# Reading a designed interface: a minibinder against a PIN-like domain

The target is a PIN-like domain-containing protein from Pseudomonadaceae, and the chain shown may be only one domain of it. PIN domains are best known as RNA-cutting enzymes.

Target sequence: MQTKYALLDLENIQPASLEKFQKEGFSLKVFVGANQPKISVELAQEIQGFGERAQYIRVQESGKNALDFYIAFYMGQLSCKEPSCQIVVISKDTGYDPLLKHMRSIGVKSSRVGTTQAKAPPPASTKATTKKTPTQMSLQERVQFAKKHLIKANKAKPAKLSTLATDLHSKFQKKLTTQAVQALIDELIKQGIVVDNQGSISYQLTP

The site is mostly helical. One stretch runs from Asp68 to Lys81 and offers Phe69, Tyr70, Phe73, Gly76 and Cys80. A second, from Gly95 to Ile106, adds Pro98, Leu99, His102 and Met103. Greasy surface dominates, with polar and charged groups around it.

The binder is a 71-residue minibinder with three helices. Helix 1 supplies most of the contacts, and helix 2 and the loop before it supply most of the rest.

Starting design: MDLDDLSEEDLEYLRRNKKMAIFLAVPYLAKKGISFDNFEEFLRLFSQLPEEEQKEVFENFARDILKAKKQ

Modelled complex:
């Protein structure tokens, strides 16, 4: 039986919901900083729903970053006592990511979740694929990646094909050949995502 | 580990990733049969190790984190 731990960093997140972790059988550890004297009633009620699987851990030291060192200590302790456990850090602090990557490299199932980024419903497509390098992507995968990038660019979208080519080459980490970038642009035009208007381009980006 | 050869950028990166040093030090104490219940006790017990052993943990941390940065 795999034990699952959610480590909540209250200094860097006010979670929208902990229900997923409760339903999935996680044990919850709530790290409370010395200078964080209050939580909302709604959060307290969610934590109470874990019953005996929830524990408050008060950080006694008032120094900066003391809470994240406590979390790192607990991850080390849990990993030693229960090598097959799963650990999720609930925090907006990306400073945990190098440690979590190391933990995964030594076989500890671990990740970080930032709940202030609302969990948008998954897109209609299934996320069954592992992350691919640019050269491993199919043409259609590259089209979807480019479309997503252009939607995020908002008002900073390239206005000319040459600038678009430079932008996409850089976004694919310069790993695609010039020819592959051109083939991608041709496909974007063919699908109507990019429209060439006599030297200027415009976009037809749907969510 | 040749700490004198580290750039200022590398030293800053190590400082930002001290969490990994704590993570690595926990199994080091456990391997020696030293038990502890909380972080404060852990820190006290780690500080009681010979300086050579404390240095070994720090060198392992520096090697691992700087290797990961360069990849």
């Amino acid at each position: 039986m795999q034990t699952k731990y959610a480590l909540l960093d209250l200094e860097n997140i006010q979670p929208a919901s902990l229900e997923k972790f409760q339903k999935e059988g996680f044990s919850l550890k709530v790290f409370v900083g010395a200078n964080q004297p209050k939580i909302s009633v709604e959060l307290a009620q969610e934590i109470q729903g874990f019953g005996e699987r929830a524990q408050y851990i008060r950080v006694q030291e008032s120094g900066k970053n003391a809470l994240d060192f406590y979390i790192a200590f607990y991850m080390g302790q849990l990993s030693c006592k229960e090598p097959s456990c799963q650990i999720v850090v609930i925090s907006k602090d990306t400073g945990y990511d190098p440690l979590l990557k190391h933990m995964r490299s030594i076989g500890v199932k671990s990740s970080r979740v930032g709940t202030t980024q609302a969990k948008a419903p998954p897109p209609a497509s299934t996320k069954a694929t592992t992350k691919k390098t640019p050269t491993q992507m199919s043409l259609q995968e590259r089209v979807q990646f480019a479309k997503k990038h252009l939607i995020k660019a908002n008002k900073a979208k390239p206005a000319k094909l040459s600038t678009l080519a430079t932008d996409l080459h850089s976004k694919f980490q310069k790993k695609l050949t010039t020819q592959a970038v051109q083939a991608l642009i041709d496909e974007l035009i063919k699908q109507g995502i990019v429209v060439d208007n006599q030297g200027s381009i415009s976009y037809q980006l749907t969510p | 580990m040749d700490l004198d050869d580290l750039s200022e950028e590398d030293l800053e990166y190590l400082r930002r990733n001290k969490k990994m040093a704590i993570f690595l030090a926990v199994p080091y104490l456990a391997k020696k049969g030293i038990s502890f219940d909380n972080f404060e006790e852990f820190l006290r017990l780690f500080s009681q190790l010979p300086e050579e052993e404390q240095k070994e943990v720090f060198e392992n941390f520096a090697r691992d984190i700087l290797k990961a940065k360069k990849q």

Every structure and ranking here is a model's computed opinion, not a laboratory measurement, and whether any of these designs really binds is unknown. Each round edited the binder only and was compared with the incumbent, the best design so far. Edits were carried forward only when they ranked higher.

## 1. Val26Thr

This edit on helix 1 ranked lower than the starting design, which remained the incumbent. Val26 had rested against the target's Phe73, Gly76 and Gln77, and Thr26 touched the same three. The likely cost is polarity: threonine is about valine's size but brings a hydroxyl to a largely greasy contact.

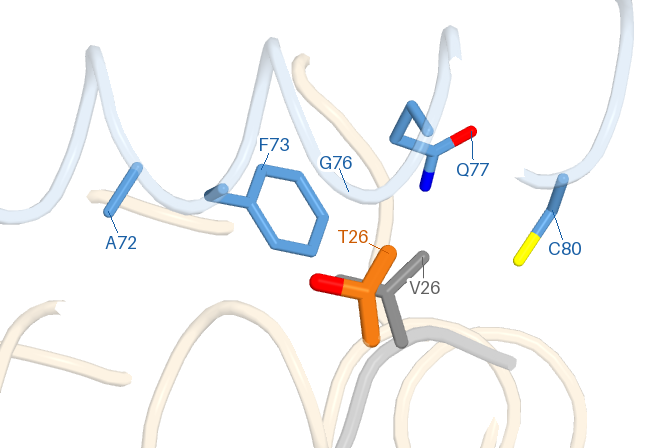
Close-up of Val26Thr with target residues Ala72, Phe73, Gly76, Gln77 and Cys80; the old side chain is gray, the new one orange and the target blue. Here and below, any dashes link polar atoms that lie close in one sampled model; the text goes by what most predictions agree on, which may be fewer bonds.

## 2. Lys18Arg/Phe42Tyr

The pair was a poorer predicted binder, so neither edit was kept. On helix 1, Arg18 still lay along the target's Phe69, as Lys18 had. On helix 2, Tyr42 lost Phe42's steady contact with the target's Phe73. Tyrosine's added polarity may suit that greasy neighbor less well, though the round cannot separate the two edits.

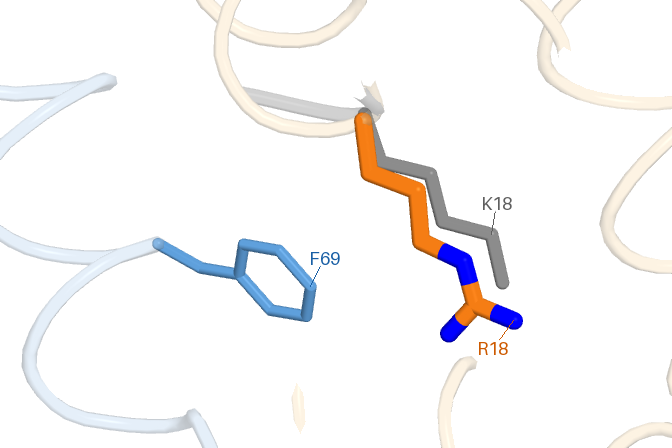
Close-up of Lys18Arg beside the target's Phe69.

## 3. Lys19Leu/Asn38Phe

Predicted affinity fell, and the incumbent stood. Lys19, on helix 1, had formed a salt bridge with the target's Asp68. Leu19 stayed near Asp68, Phe69, Ala72 and Tyr96 but could not pair with a charge, a plausible part of the loss. Phe38, in the loop before helix 2, found no steady partner. The whole pose also shifted, which blurs the comparison.

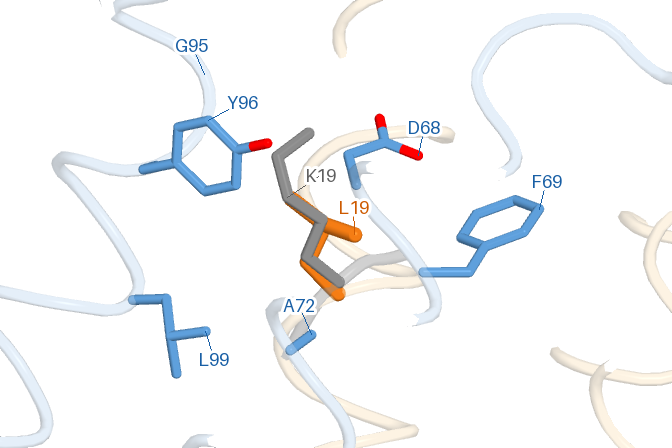
Close-up of Lys19Leu with target residues Asp68, Phe69, Ala72, Gly95, Tyr96 and Leu99.

## 4. Glu40Arg

This helix 2 edit scored below the incumbent and was dropped. Glu40 had hydrogen-bonded to the target's Tyr70. The model could not place Arg40 reliably, so there are no new contacts to read. The edit reversed the side chain's charge and probably cost the bond to Tyr70.

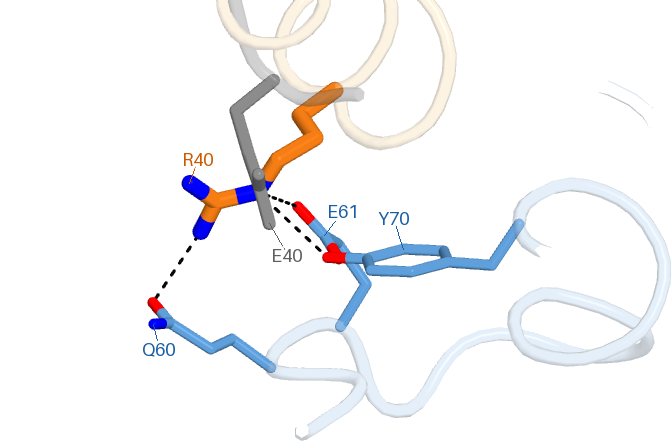
Close-up of Glu40Arg with target residues Gln60, Glu61 and Tyr70.

## 5. Met20Gln/Glu40Ile

Here the predicted ranking dropped a long way, and the incumbent was unchanged. Met20, on helix 1, had covered the target's Leu99 and His102, while Glu40 held its hydrogen bond to Tyr70. Neither replacement was placed with any certainty. The swap put a polar group where a greasy one had been and a greasy group where a charged one had been; either mismatch, or both, could be to blame.

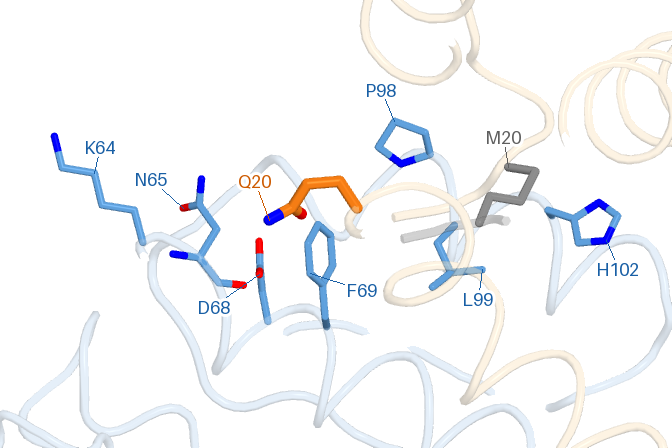
Close-up of Met20Gln, laid onto the earlier design's pose, with target residues Lys64, Asn65, Asp68, Phe69, Pro98, Leu99 and His102.

## 6. Phe23Met

The methionine version was a poorer predicted binder. Phe23, on helix 1, had reached seven target residues: Met75, Gly76, Ser79, Leu99, His102, Met103 and Ile106. Met23 gained Ala72 but gave up Gly76, Ser79 and Ile106. Since methionine is greasy too, the likely loss is the broad aromatic ring.

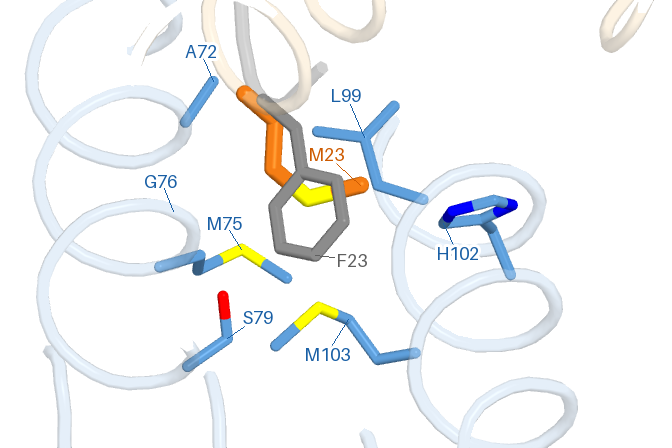
Close-up of Phe23Met with target residues Ala72, Met75, Gly76, Ser79, Leu99, His102 and Met103.

## 7. Lys19His/Ile22Val

This helix 1 pair ranked higher and became the new incumbent. His19 gave up the salt bridge with the target's Asp68, yet still lay against Asp68, Phe69 and Ala72 and added Leu99. Val22 kept all of Ile22's neighbors: Phe69, Ala72 and Phe73. The salt bridge was evidently not essential to the prediction. Histidine's ring may suit this mixed polar and greasy spot, but the gain belongs to the pair.

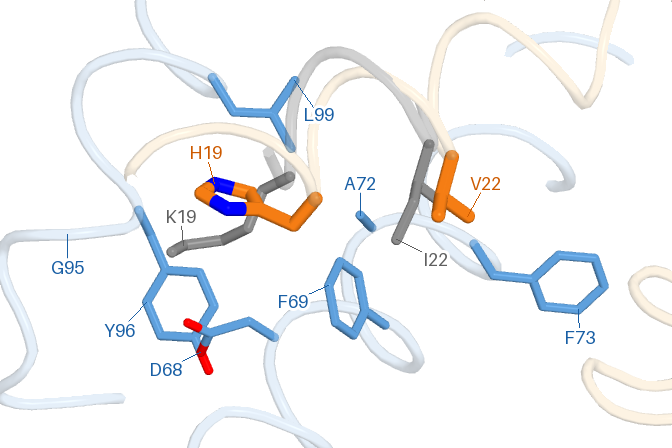
Close-up of Lys19His and Ile22Val with target residues Asp68, Phe69, Ala72, Phe73, Gly95, Tyr96 and Leu99.

## 8. Asn38Pro

A single loop edit sent the design far below the incumbent. Asn38 had only grazed the target's Phe73 and Tyr74, so lost contacts hardly explain so large a drop, and Pro38 was not placed reliably. Proline stiffens the backbone, and it may have disturbed the turn into helix 2.

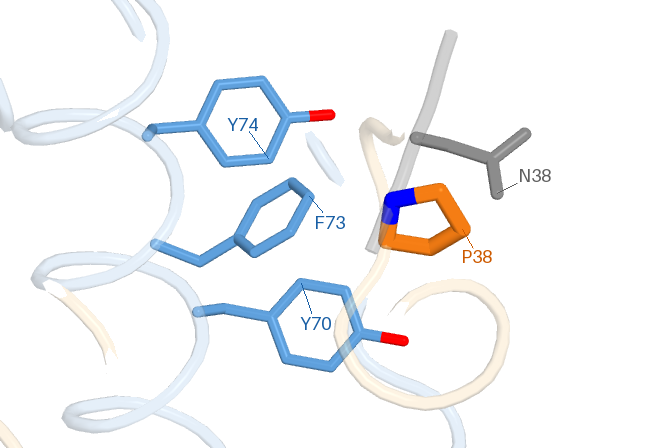
Close-up of Asn38Pro with target residues Tyr70, Phe73 and Tyr74.

## 9. His19Arg/Val26Glu

Predicted affinity fell steeply, and the incumbent held. His19 had touched the target's Asp68, Phe69, Ala72 and Leu99; Val26 had covered Phe73, Gly76 and Gln77. The model trusted its placement of neither new side chain. A charged glutamate in place of valine, beside the target's Phe73, is a likely source of trouble, though Arg19 may have contributed.

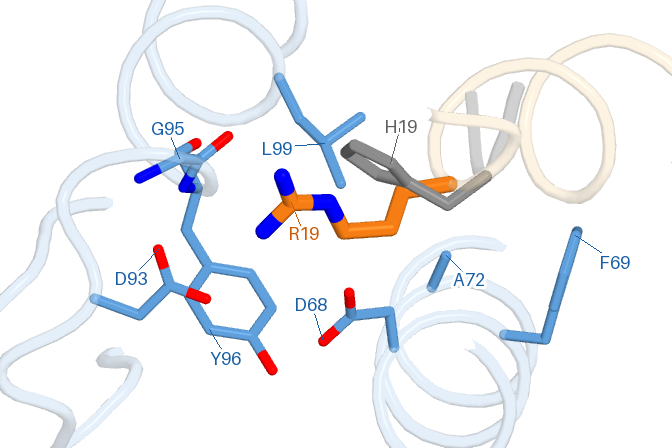
Close-up of His19Arg with target residues Asp68, Phe69, Ala72, Asp93, Gly95, Tyr96 and Leu99.

## 10. Pro27Arg

This one was a better predicted binder and took over as the incumbent. Pro27, on helix 1, had met only the target's Cys80. Arg27 kept that contact, added Gly76 and Ile106, and hydrogen-bonded to Ser79. The simplest inference is reach: a long side chain with a polar end could use both the greasy surface and the serine.

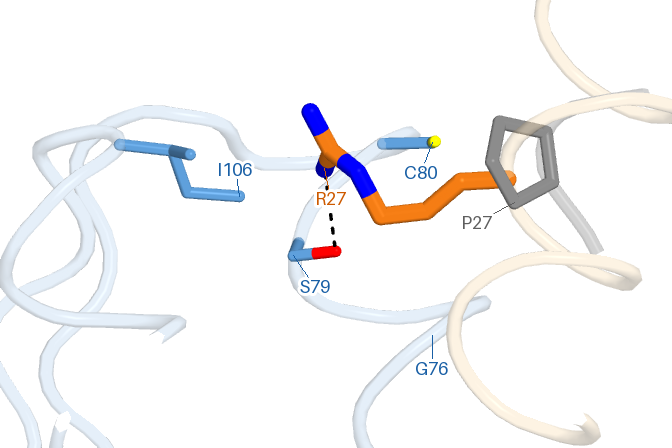
Close-up of Pro27Arg with target residues Gly76, Ser79, Cys80 and Ile106.

## 11. Phe23Leu/Phe39Leu

The double edit ranked far lower. Leu23 lost the target's Gly76, His102 and Ile106 and gained only Ala72. On helix 2, Leu39 kept both of Phe39's partners, Tyr70 and Phe73. The contacts therefore point toward position 23, where leucine is smaller than phenylalanine and has no ring, but they do not prove that Phe39Leu was harmless.

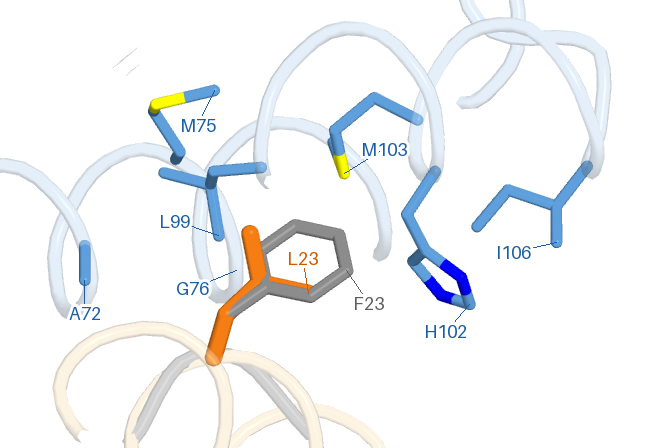
Close-up of Phe23Leu with target residues Ala72, Met75, Gly76, Leu99, His102, Met103 and Ile106.

## 12. Ala68Gly

The ranking was essentially unchanged, and the incumbent stayed in place. Position 68 lies on helix 3, where the binder's own backbone had hydrogen-bonded to the target's Lys101. With Gly68 only a glancing touch remained. That bond apparently counted for little in the prediction.

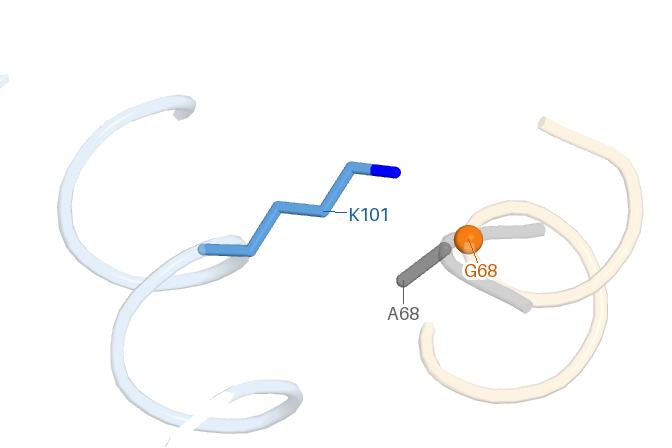
Close-up of Ala68Gly beside the target's Lys101.

## 13. Phe23Ala/Ala30Gln

Together these helix 1 edits scored below the incumbent. Ala23 touched only the target's Ala72 and Leu99, losing Met75, Gly76, His102, Met103 and Ile106. Gln30 kept Ala30's contact with Cys80 and added Gln77. The small alanine probably left much of Phe23's place unfilled, and the extra contact at position 30 did not make up for it.

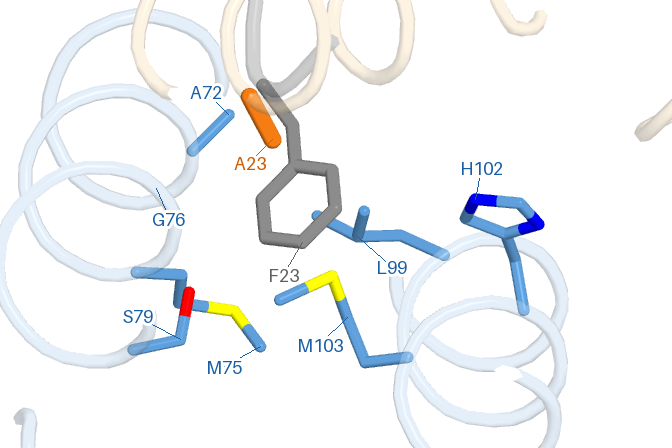
Close-up of Phe23Ala with target residues Ala72, Met75, Gly76, Ser79, Leu99, His102 and Met103.

## 14. Ala30Ile/Asp64Ile

Predicted affinity rose, and this pair was carried forward as the incumbent. On helix 1, Ile30 kept the target's Cys80 and added Gln77. On helix 3, Ile64 still sat against His102, as Asp64 had. Elsewhere, the binder's Met20 picked up Pro98 and its Gln71 hydrogen-bonded to Lys101. Extra greasy bulk is a reasonable explanation, but the two edits cannot be credited separately.

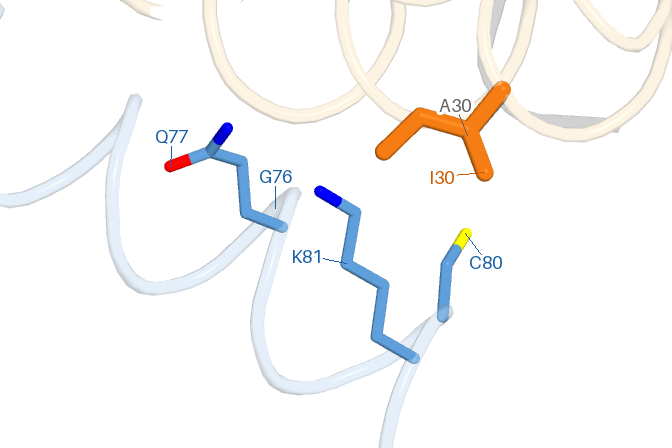
Close-up of Ala30Ile, the old binder laid onto the new pose, with target residues Gly76, Gln77, Cys80 and Lys81.

## 15. Asn38Thr/Glu40Arg

This combination was a far poorer predicted binder. In the incumbent, Glu40 sat near the target's Glu61, a like charge, while hydrogen-bonding to Tyr70. Arg40 removed that clash of charges but merely brushed Tyr70, Phe73 and Tyr74. Thr38 had no steady contact. The lost bond to Tyr70 probably outweighed any relief from Glu61, in keeping with the poorer ranking of Glu40Arg alone.

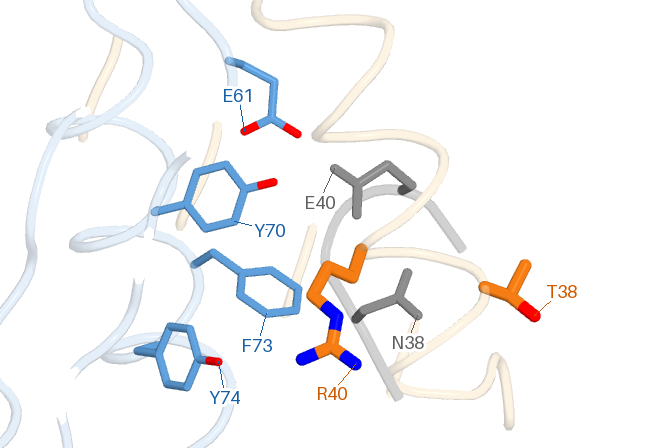
Close-up of Glu40Arg and Asn38Thr with target residues Glu61, Tyr70, Phe73 and Tyr74.

## 16. Arg27Tyr/Ile64Tyr

Two tyrosines ranked lower than the incumbent, despite a fuller set of contacts. Tyr27 kept the target's Gly76 and Cys80 and the hydrogen bond to Ser79, and added Ile106 and a bond to Cys80's backbone. Tyr64 gained a hydrogen bond to His102. The binder's Gln71 lost its bond to Lys101, but overall the contacts do not explain the result.

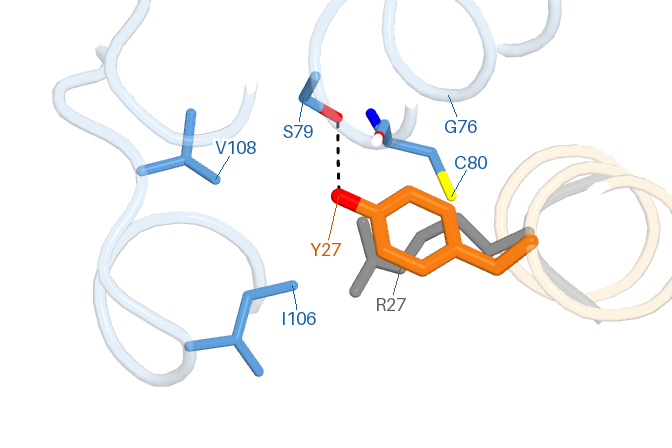
Close-up of Arg27Tyr with target residues Gly76, Ser79, Cys80, Ile106 and Val108.

## 17. Phe36Tyr

The single edit, in the loop before helix 2, was a poorer predicted binder. Phe36 had rested on the target's Phe73 and Gln77; Tyr36 kept only Phe73. Both side chains are aromatic, so the added hydroxyl is the likelier problem.

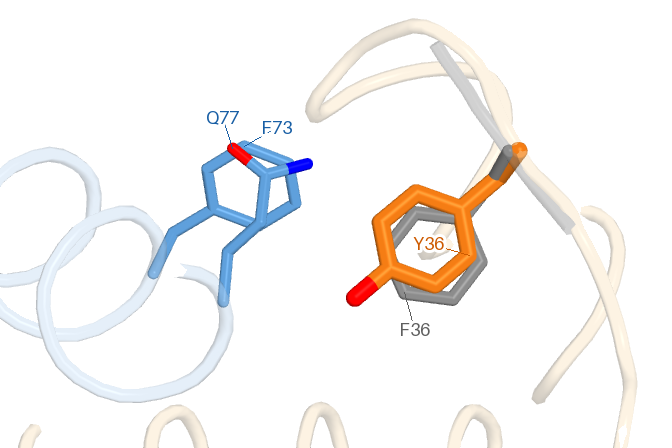
Close-up of Phe36Tyr with target residues Phe73 and Gln77.

## 18. Phe23Leu/Glu40Leu

Predicted affinity dropped sharply, and the incumbent survived. Leu23 kept the target's Met75, Leu99 and Met103 but lost Gly76, Ser79, His102 and Ile106. Leu40 could not hydrogen-bond through its side chain and only grazed Tyr70. The pose moved as well, so the blame is best shared between a smaller greasy group and a missing polar one.

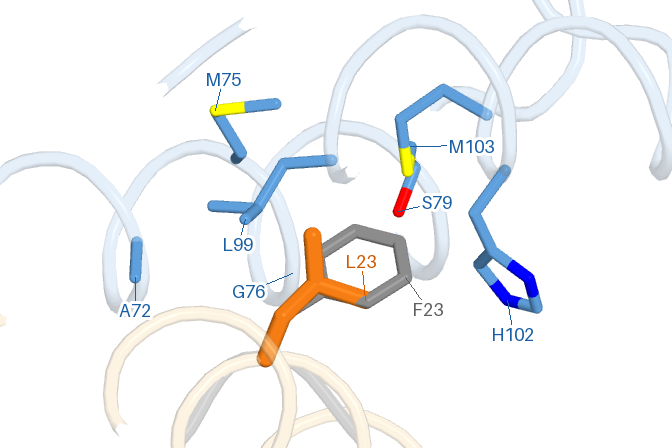
Close-up of Phe23Leu with target residues Ala72, Met75, Gly76, Ser79, Leu99, His102 and Met103.

## The final design

The overall best was the design from round 14, carrying Lys19His, Ile22Val, Pro27Arg, Ala30Ile and Asp64Ile. It ranked far above the starting design, as a prediction.

Final sequence: MDLDDLSEEDLEYLRRNKHMAVFLAVRYLIKKGISFDNFEEFLRLFSQLPEEEQKEVFENFARIILKAKKQ

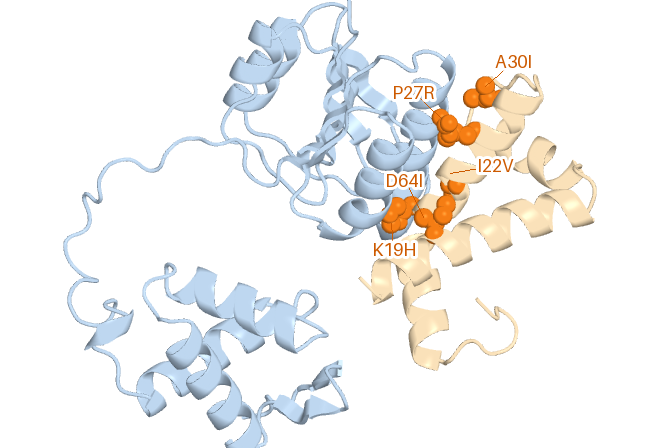
The whole final complex, with the target pale blue, the binder pale orange and the side chains that differ from the start shown as orange spheres.

## What this target wants from a binder

The predictions favor a greasy helix 1 centered on Phe23, set among the target's Met75, Leu99, His102 and Met103. Methionine alone ranked lower there, and leucine and alanine did so in combinations, so a large aromatic ring looks like the safest choice. Position 26 favors valine: threonine ranked lower, and glutamate was part of a steep fall.

Around the target's Phe73, the predictions favor phenylalanine at position 36. Phe42 looks worth keeping too, though its tyrosine edit came with another. Phe39 was tested only alongside a change at Phe23, so its own importance remains open.

Polar groups earn their place where they have a partner. Glu40 is favored for its hydrogen bond to the target's Tyr70, even with Glu61 nearby; arginine ranked lower there, and isoleucine and leucine appeared only in designs that fell far. Arg27, which reaches Ser79, was the one improvement made by a single edit.

Histidine at 19, valine at 22 and isoleucine at 30 and 64 all belong to the best design, but they arrived in pairs, so their separate worth is unsettled. What to avoid is clearer: shrinking Phe23, adding polarity against Phe73 without a partner for it, and putting proline at position 38. Contact counts deserve caution as well, since the two tyrosines of round 16 touched more of the target and still ranked lower.